Mutations in a nanobody designed against a bacterial GIY-YIG nuclease family protein

The surface covered by the nanobody (VHH) combined short strands, their adjoining loops and the face of a helix near the C-terminus of the target, a bacterial GIY-YIG nuclease family protein. All structures and binding outcomes described here were computed by structure prediction, and none was measured.

Target sequence: MAVKRKTWLVYIVQCEDGTLYTGITNRLEHRLAMHNLGKGARYTQSRRPVTLVYQQNARNKSFAAKKEARIKSLSRQEKLTLIRKTSLNREPG

Starting nanobody sequence: QVQLVESGGGLVQTGDSLRLSCAASGRTDGVHGMGWFRQAPGKERELVAAINLLIGKTYYADFAKGRFTISRDNAKNMLYLRMSSLKPEDTAVYYCAASKSVPQLFKVEKVGYWGQGTQVTVSS

Predicted starting complex, target first:
Amino acid sequence: MAVKRKTWLVYIVQCEDGTLYTGITNRLEHRLAMHNLGKGARYTQSRRPVTLVYQQNARNKSFAAKKEARIKSLSRQEKLTLIRKTSLNREPG
Amino acid sequence: QVQLVESGGGLVQTGDSLRLSCAASGRTDGVHGMGWFRQAPGKERELVAAINLLIGKTYYADFAKGRFTISRDNAKNMLYLRMSSLKPEDTAVYYCAASKSVPQLFKVEKVGYWGQGTQVTVSS
Repeated sequence: MAVKRKTWLVYIVQCEDGTLYTGITNRLEHRLAMHNLGKGARYTQSRRPVTLVYQQNARNKSFAAKKEARIKSLSRQEKLTLIRKTSLNREPG
Repeated sequence: QVQLVESGGGLVQTGDSLRLSCAASGRTDGVHGMGWFRQAPGKERELVAAINLLIGKTYYADFAKGRFTISRDNAKNMLYLRMSSLKPEDTAVYYCAASKSVPQLFKVEKVGYWGQGTQVTVSS
């Protein structure tokens, strides 16, 4: 059994109103719980509950922040395409 | 505007299986949650199952777990509900529903679009 380590990642959540929110974290489960308790981001407080729809690991926080910035520059349709490709191509391991 | 048309309902016996279909058409590009509701006589409409169209995650009411399966065919814009081990208490009108997200399906008043419903009657 491998020792779990804190891995930085970029994620997208879908809000209750269908909008998308992008963030980074090294504690994904905790961060999602905070969003849904209203203790996450101002954007998501009034748009709860949120659902995880995308995640991508990053080597460190700096790379996660770069990935976050790139995703935030995408159009909504480009984000949806990214999410769909990841869901269709998801494999174990 | 989204149109939803259900089919596949009917009269069956206890223990039977039945598959409901829902054809979605119109402006579906903002629809990211779909599901099935049911309403028995004298009861409130209740969620049966839902699916997140972005990631494929499914959600079931407790009474449906293990007996019902929601699925989709994105190429045909079809939603399905496979019901097995049917019981008389499953007798209801079943409605296809669509919204911007799955959480909007958790409250009936937030559902974006409804079909006209298909009757399922399960005899003892």

Residues were numbered sequentially along each chain, without an antibody numbering scheme. In the starting model, the binder's CDR1 and CDR2 loops reached the target's helix at Arg76, Leu80 and Ser87 and its strands at Gln14 and Val53. CDR3 lay against the target's acidic loop, at Glu16 and Asp17, and against its Pro49. Each candidate was made by mutating the baseline, the best design up to that point, and was compared with it.

(1) G112A left predicted binding about the same. Neither the original glycine nor the alanine at this CDR3 position kept a steady contact with the target, so the added methyl group apparently had nothing to gain or disturb there. The starting design remained the baseline.

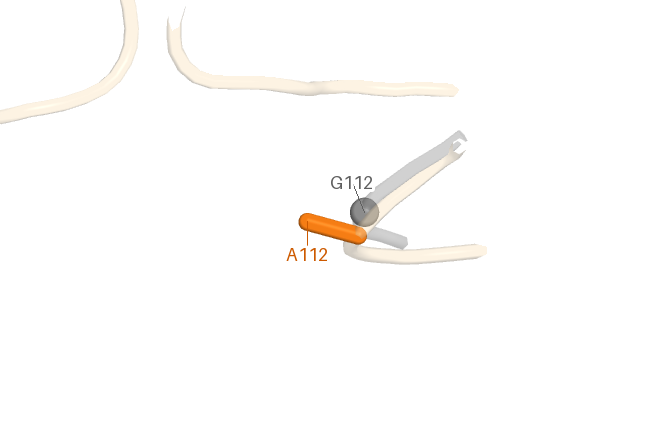
G112A, with no target residue close enough to draw; close-ups show old side chains in gray, new ones in orange and target residues in blue. Throughout, dashed lines are the polar contacts of just the one model drawn; a bond that most other predictions lack is treated as absent in the text.

(2) L54H+S101P was strongly disfavored by the calculation. In CDR2, Leu54 had packed against the target's Leu80 and made a backbone hydrogen bond to its Ser87, while Ser101 in CDR3 had hydrogen-bonded to the backbone of the target's Glu16. The candidate could not be placed reliably. Histidine is more polar than leucine, and proline lacks both a hydroxyl and a backbone NH, so either mutation could have been responsible. Neither was kept.

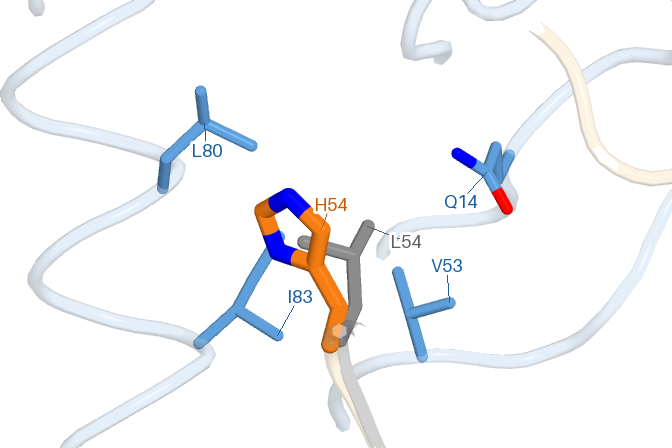
L54H, laid onto the baseline pose, with the target's Gln14, Val53, Leu80 and Ile83.

(3) With Q104K, predicted binding was much weaker. Gln104 in CDR3 had hydrogen-bonded to the backbone of the target's Glu16, and with lysine no dependable complex emerged. A positive charge might seem suited to an acidic loop, but the result suggested that the glutamine amide mattered more than a general attraction of charges.

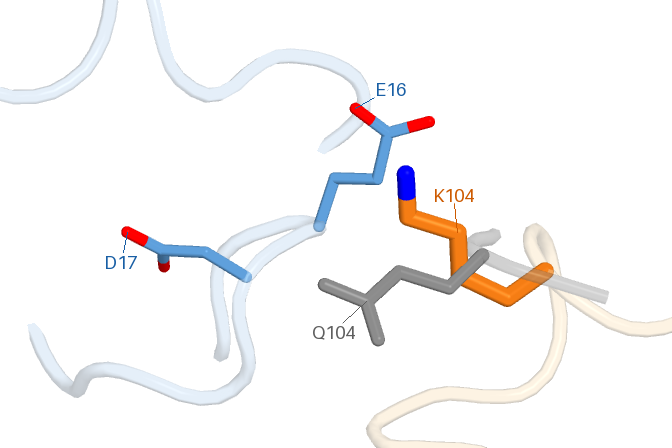
Q104K beside the target's Glu16 and Asp17.

(4) I55L was disfavored by the calculation. Ile55 in CDR2 had rested on Val53 in a target strand, whereas the leucine variant had no well-defined binding position. The two residues are equal in size and similarly hydrophobic, which pointed to shape: branching close to the backbone may have supported either the packing or the CDR2 conformation.

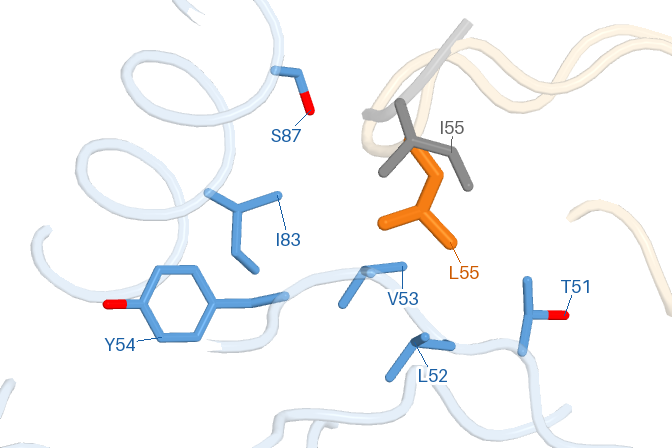
I55L, laid onto the baseline pose, near the target's Leu52, Val53, Ile83 and Ser87.

(5) Q104V gave far weaker predicted binding, and the modelled placement became uncertain. Valine is short and nonpolar, and its side chain could not have replaced the hydrogen bond from Gln104 to the backbone of the target's Glu16.

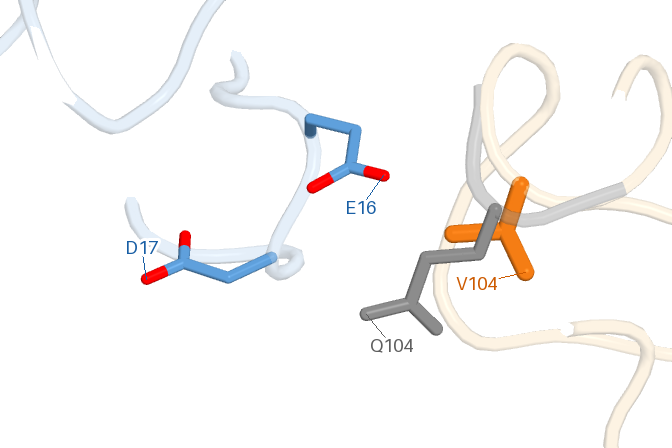
Q104V with Glu16 and Asp17 of the target.

(6) The calculation heavily disfavored Q104Y and did not settle on a binding mode. Tyrosine can form hydrogen bonds, but it holds its hydroxyl at the end of a rigid ring. It was probably unable to meet the backbone of the target's Glu16 as the flexible glutamine had.

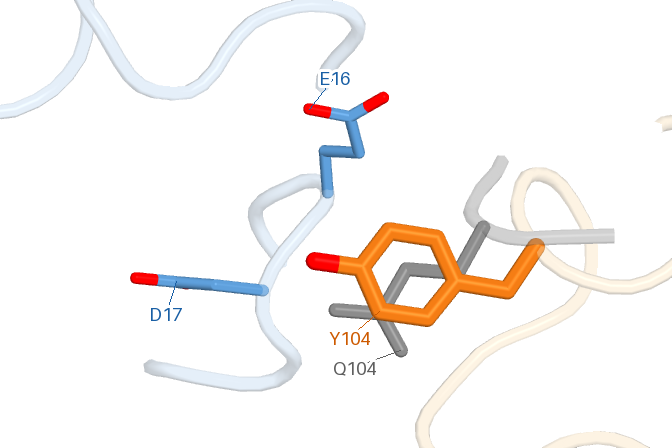
Q104Y next to the target's Glu16 and Asp17.

(7) Predicted binding was much weaker for Q104N, which also lacked a reliable pose. Asparagine retains the amide of glutamine on a side chain one methylene shorter. Taken with the lysine, valine and tyrosine variants, this suggested that the bond to the target's Glu16 backbone required both the amide and sufficient reach. Gln104 was retained.

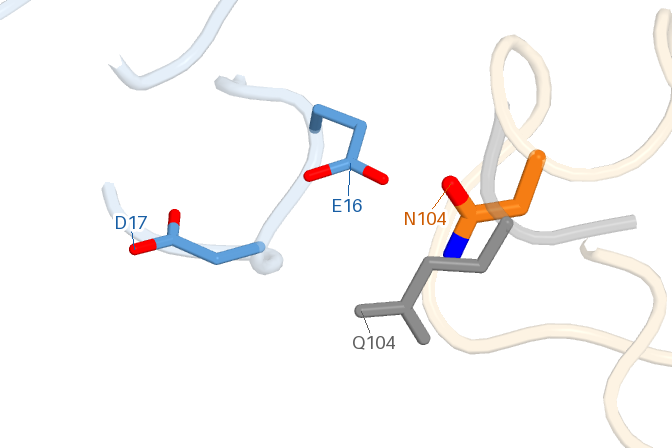
Q104N and the target residues Glu16 and Asp17.

(8) P103M was favored by the calculation. Pro103 in CDR3 had packed only against the target's Pro49. Methionine kept that contact and extended to Cys15, Glu16, Val50 and Thr51, and the binder's Lys100 gained a backbone hydrogen bond to the target's Gln14. The long, flexible side chain probably filled space between the two target segments that proline could not reach, and removing the ring may also have let CDR3 adjust. This candidate became the baseline.

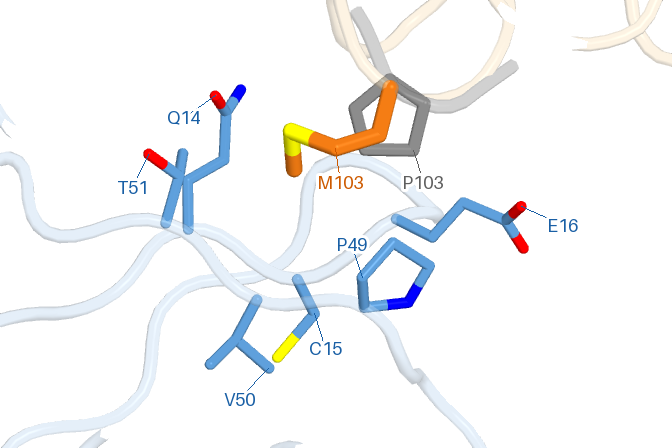
P103M among the target's Gln14, Cys15, Glu16, Pro49, Val50 and Thr51.

(9) S101D+M103W made predicted binding far weaker. Ser101 had both touched the target's Glu16 and bonded to its backbone, and Met103 had supplied the broad packing just described. The double mutant could not be positioned with confidence. Aspartate may have been repelled by the acidic loop, or tryptophan may have been too bulky for the methionine's site; the two effects could not be separated.

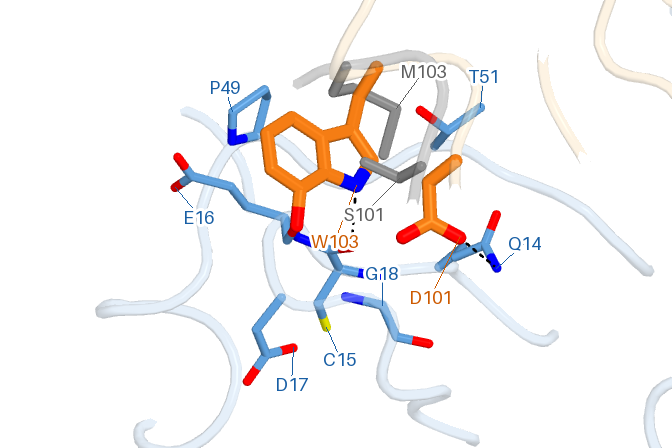
S101D+M103W near the target's Cys15, Glu16, Asp17, Pro49 and Thr51.

(10) For K100M, predicted binding was weaker. Methionine at this CDR3 position still packed against the target's Asp17, as lysine had, but the backbone hydrogen bond to Gln14 was gone. Because the packing survived, the cost plausibly came from losing that bond or from removing a positive charge beside an aspartate. Lys100 stayed in the baseline.

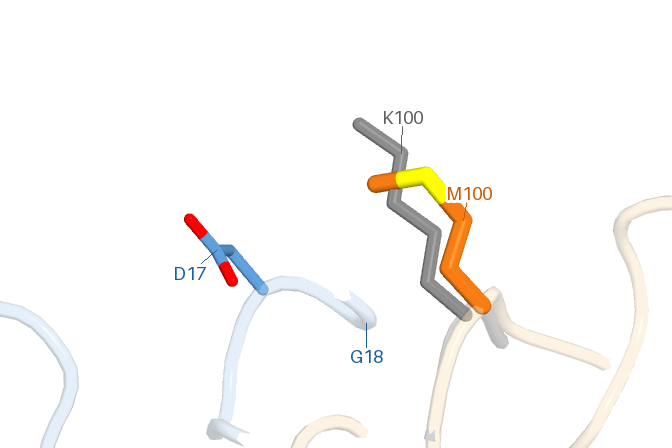
K100M with the target's Asp17 and Gly18.

(11) K57Y was strongly disfavored by the calculation. Lys57 in CDR2 had no persistent contact with the target, yet the tyrosine variant yielded no trustworthy complex. The contacts did not explain this result.

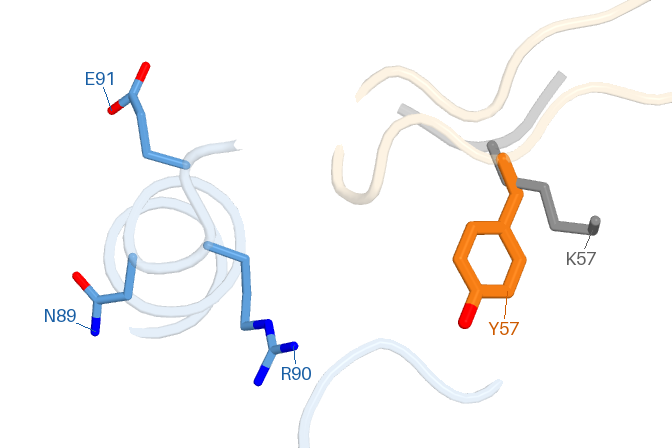
K57Y near the target's Asn89, Arg90 and Glu91.

(12) Much weaker binding was predicted for L54G+Y59A, whose placement was unresolved. In this baseline Leu54 had packed against the target's Gln14 and Leu80, while Tyr59, also in CDR2, had made no steady contact. Glycine removed the packing side chain and would be expected to loosen the loop, but Tyr59 may have supported the binder's own structure, so neither mutation could be singled out.

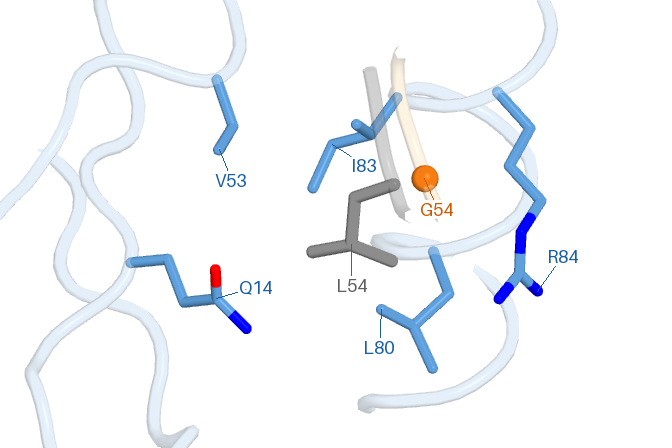
L54G, laid onto the baseline pose, with the target's Gln14, Val53, Leu80, Ile83 and Arg84.

(13) The calculation disfavored S101K by a wide margin and gave no firm pose. Serine had sat directly against the target's Glu16, hydrogen-bonded to its backbone. Such a close approach probably left little room for lysine, despite its complementary charge. A need for a small, neutral hydrogen-bonding residue was also consistent with the earlier proline and aspartate candidates, although both carried a second mutation.

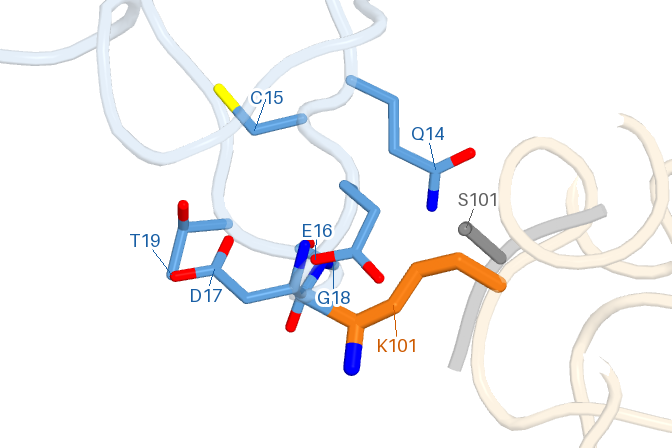
S101K beside the target segment from Gln14 to Thr19.

(14) K57W led to far weaker predicted binding, with no reliable placement. As with tyrosine, there was no steady Lys57 contact whose loss could account for the outcome. Both mutations exchanged a flexible cation for an aromatic ring, which hinted that charge or flexibility mattered near the target's polar C-terminal tail.

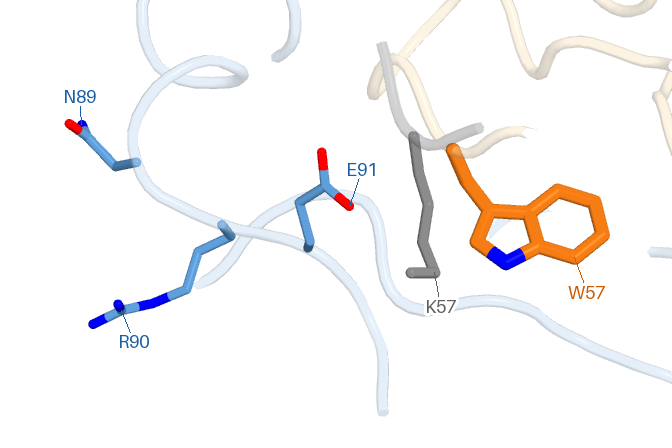
K57W with Asn89, Arg90 and Glu91 of the target.

(15) L54Y was heavily disfavored by the calculation. The packing of Leu54 on the target's Gln14 and Leu80 gave way to an uncertain complex. Unlike the histidine and glycine candidates, this one isolated position 54. All three were compatible with a site that suited a medium-sized aliphatic side chain, and the tyrosine ring may have been too large to lie against the helix.

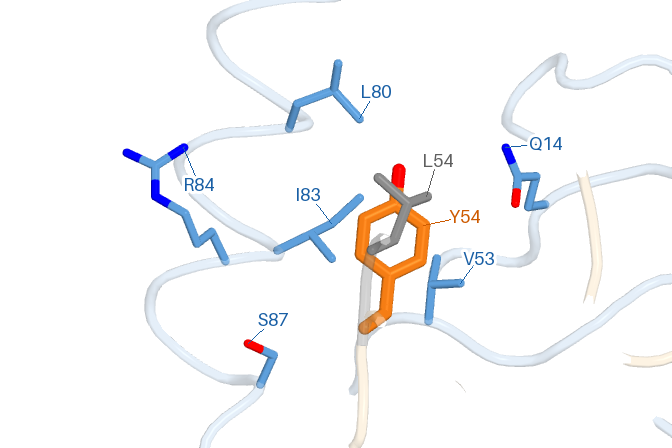
L54Y among the target's Gln14, Val53, Leu80, Ile83, Arg84 and Ser87.

(16) With K110M, predicted binding became much weaker and the pose was no longer dependable. Lys110 in CDR3 had packed against the target's Glu16 and formed a salt bridge with it. Methionine offers a similar unbranched chain without the charge, so the salt bridge was probably the important part of this contact.

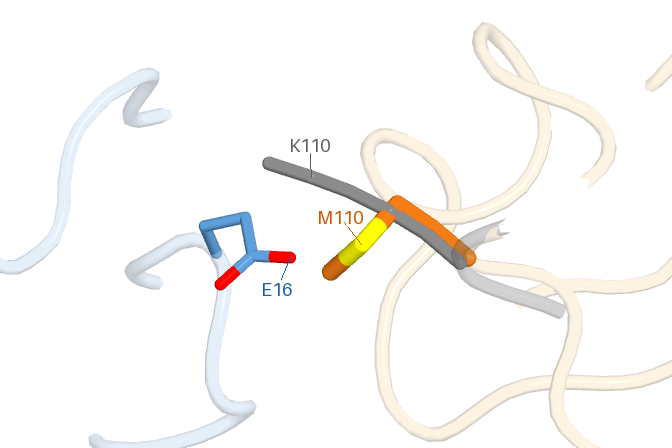
K110M and the target's Glu16.

(17) Predicted binding was stronger with K57R+T58H. Neither original CDR2 residue had held a steady contact, whereas His58 packed against the target's Pro92 and Arg57 grazed its Glu91. Elsewhere, the binder's Asn52 regained a hydrogen bond to the target's Gln14 that it had made in the starting model, while Lys100 lost its backbone bond to that residue. Arginine preserved the charge and flexibility that the aromatic variants lacked, and a histidine ring can lie well against proline, but the gain could not be assigned to either alone. Both mutations entered the baseline.

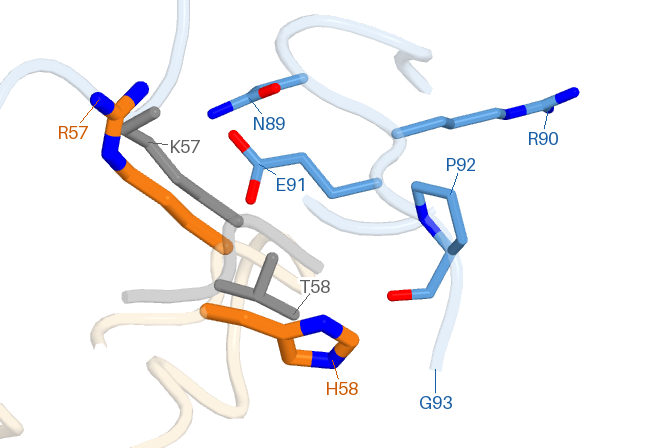
K57R+T58H beside the target segment from Asn89 to Gly93.

(18) H32D+Q104K was strongly disfavored by the calculation. His32 in CDR1 had hydrogen-bonded to the target's Arg76, and aspartate bonded to Gln14 instead. Lys104 still packed on the target's Glu16 but lacked the glutamine's bond to its backbone, and the binder's Ser101 lost its packing on Glu16. Q104K alone had been very costly on the starting design, making it a likely contributor, while the effect of H32D remained unknown. Neither was carried forward.

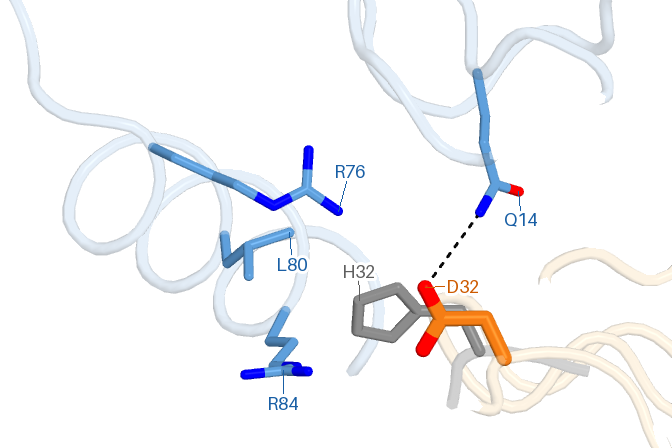
H32D with the target's Gln14, Arg76, Leu80 and Arg84.

(19) H32L was favored by the calculation. Leucine gave up the hydrogen bond from His32 to the target's Arg76 and made only faint contacts with Gln14, Arg76, Leu80 and Arg84. That bond was apparently dispensable. A nonpolar side chain may have suited the neighborhood of Leu80, although such light contacts did not fully explain the gain. The mutation was kept.

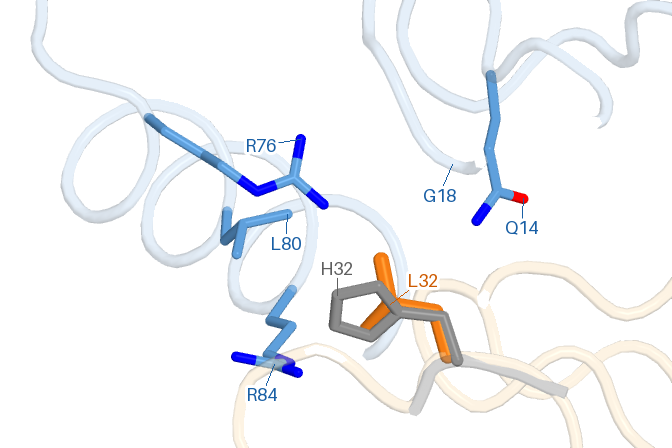
H32L among the target's Gln14, Gly18, Arg76, Leu80 and Arg84.

The best design overall was this last candidate, which carried H32L+K57R+T58H+P103M. Its predicted binding was far stronger than that of the starting nanobody, and its interface was modelled with confidence.

Final nanobody sequence: QVQLVESGGGLVQTGDSLRLSCAASGRTDGVLGMGWFRQAPGKERELVAAINLLIGRHYYADFAKGRFTISRDNAKNMLYLRMSSLKPEDTAVYYCAASKSVMQLFKVEKVGYWGQGTQVTVSS

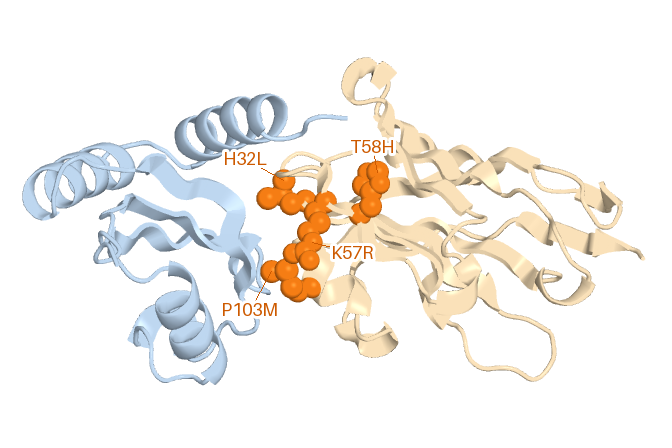
The whole final complex, with the target in pale blue, the binder in pale orange and side chains that differ from the start as orange spheres.

The predictions favored a binder that held the target's Glu16 in several ways at once. In CDR3, a small serine at 101 and a full-length glutamine at 104 hydrogen-bonded to its backbone, while a lysine at 110 formed a salt bridge with its side chain. Beside these, lysine was preferred to methionine at 100, against the target's Asp17. A flexible, nonpolar methionine at 103 covered the target's Gln14, Cys15, Glu16, Pro49 and Thr51.

In CDR2, the favored arrangement was mainly aliphatic: Leu54 lay on the target's Val53, Leu80, Ile83 and Arg84, and Ile55 on its Val53, with Asn52 adding a hydrogen bond to its Gln14. At the margins, the calculation preferred leucine to histidine at binder position 32 and favored Arg57 with His58, although none of these three was among the main contacts of the final model.

The predictions argued against aromatic residues at binder positions 54 and 57, leucine at 55, and removal of the charge at 100 or 110. They also disfavored every replacement tried at 104, and lysine at 101. Near the acidic loop, positive charge appeared useful where it was already well placed, but not at the expense of hydrogen bonds to the target's backbone.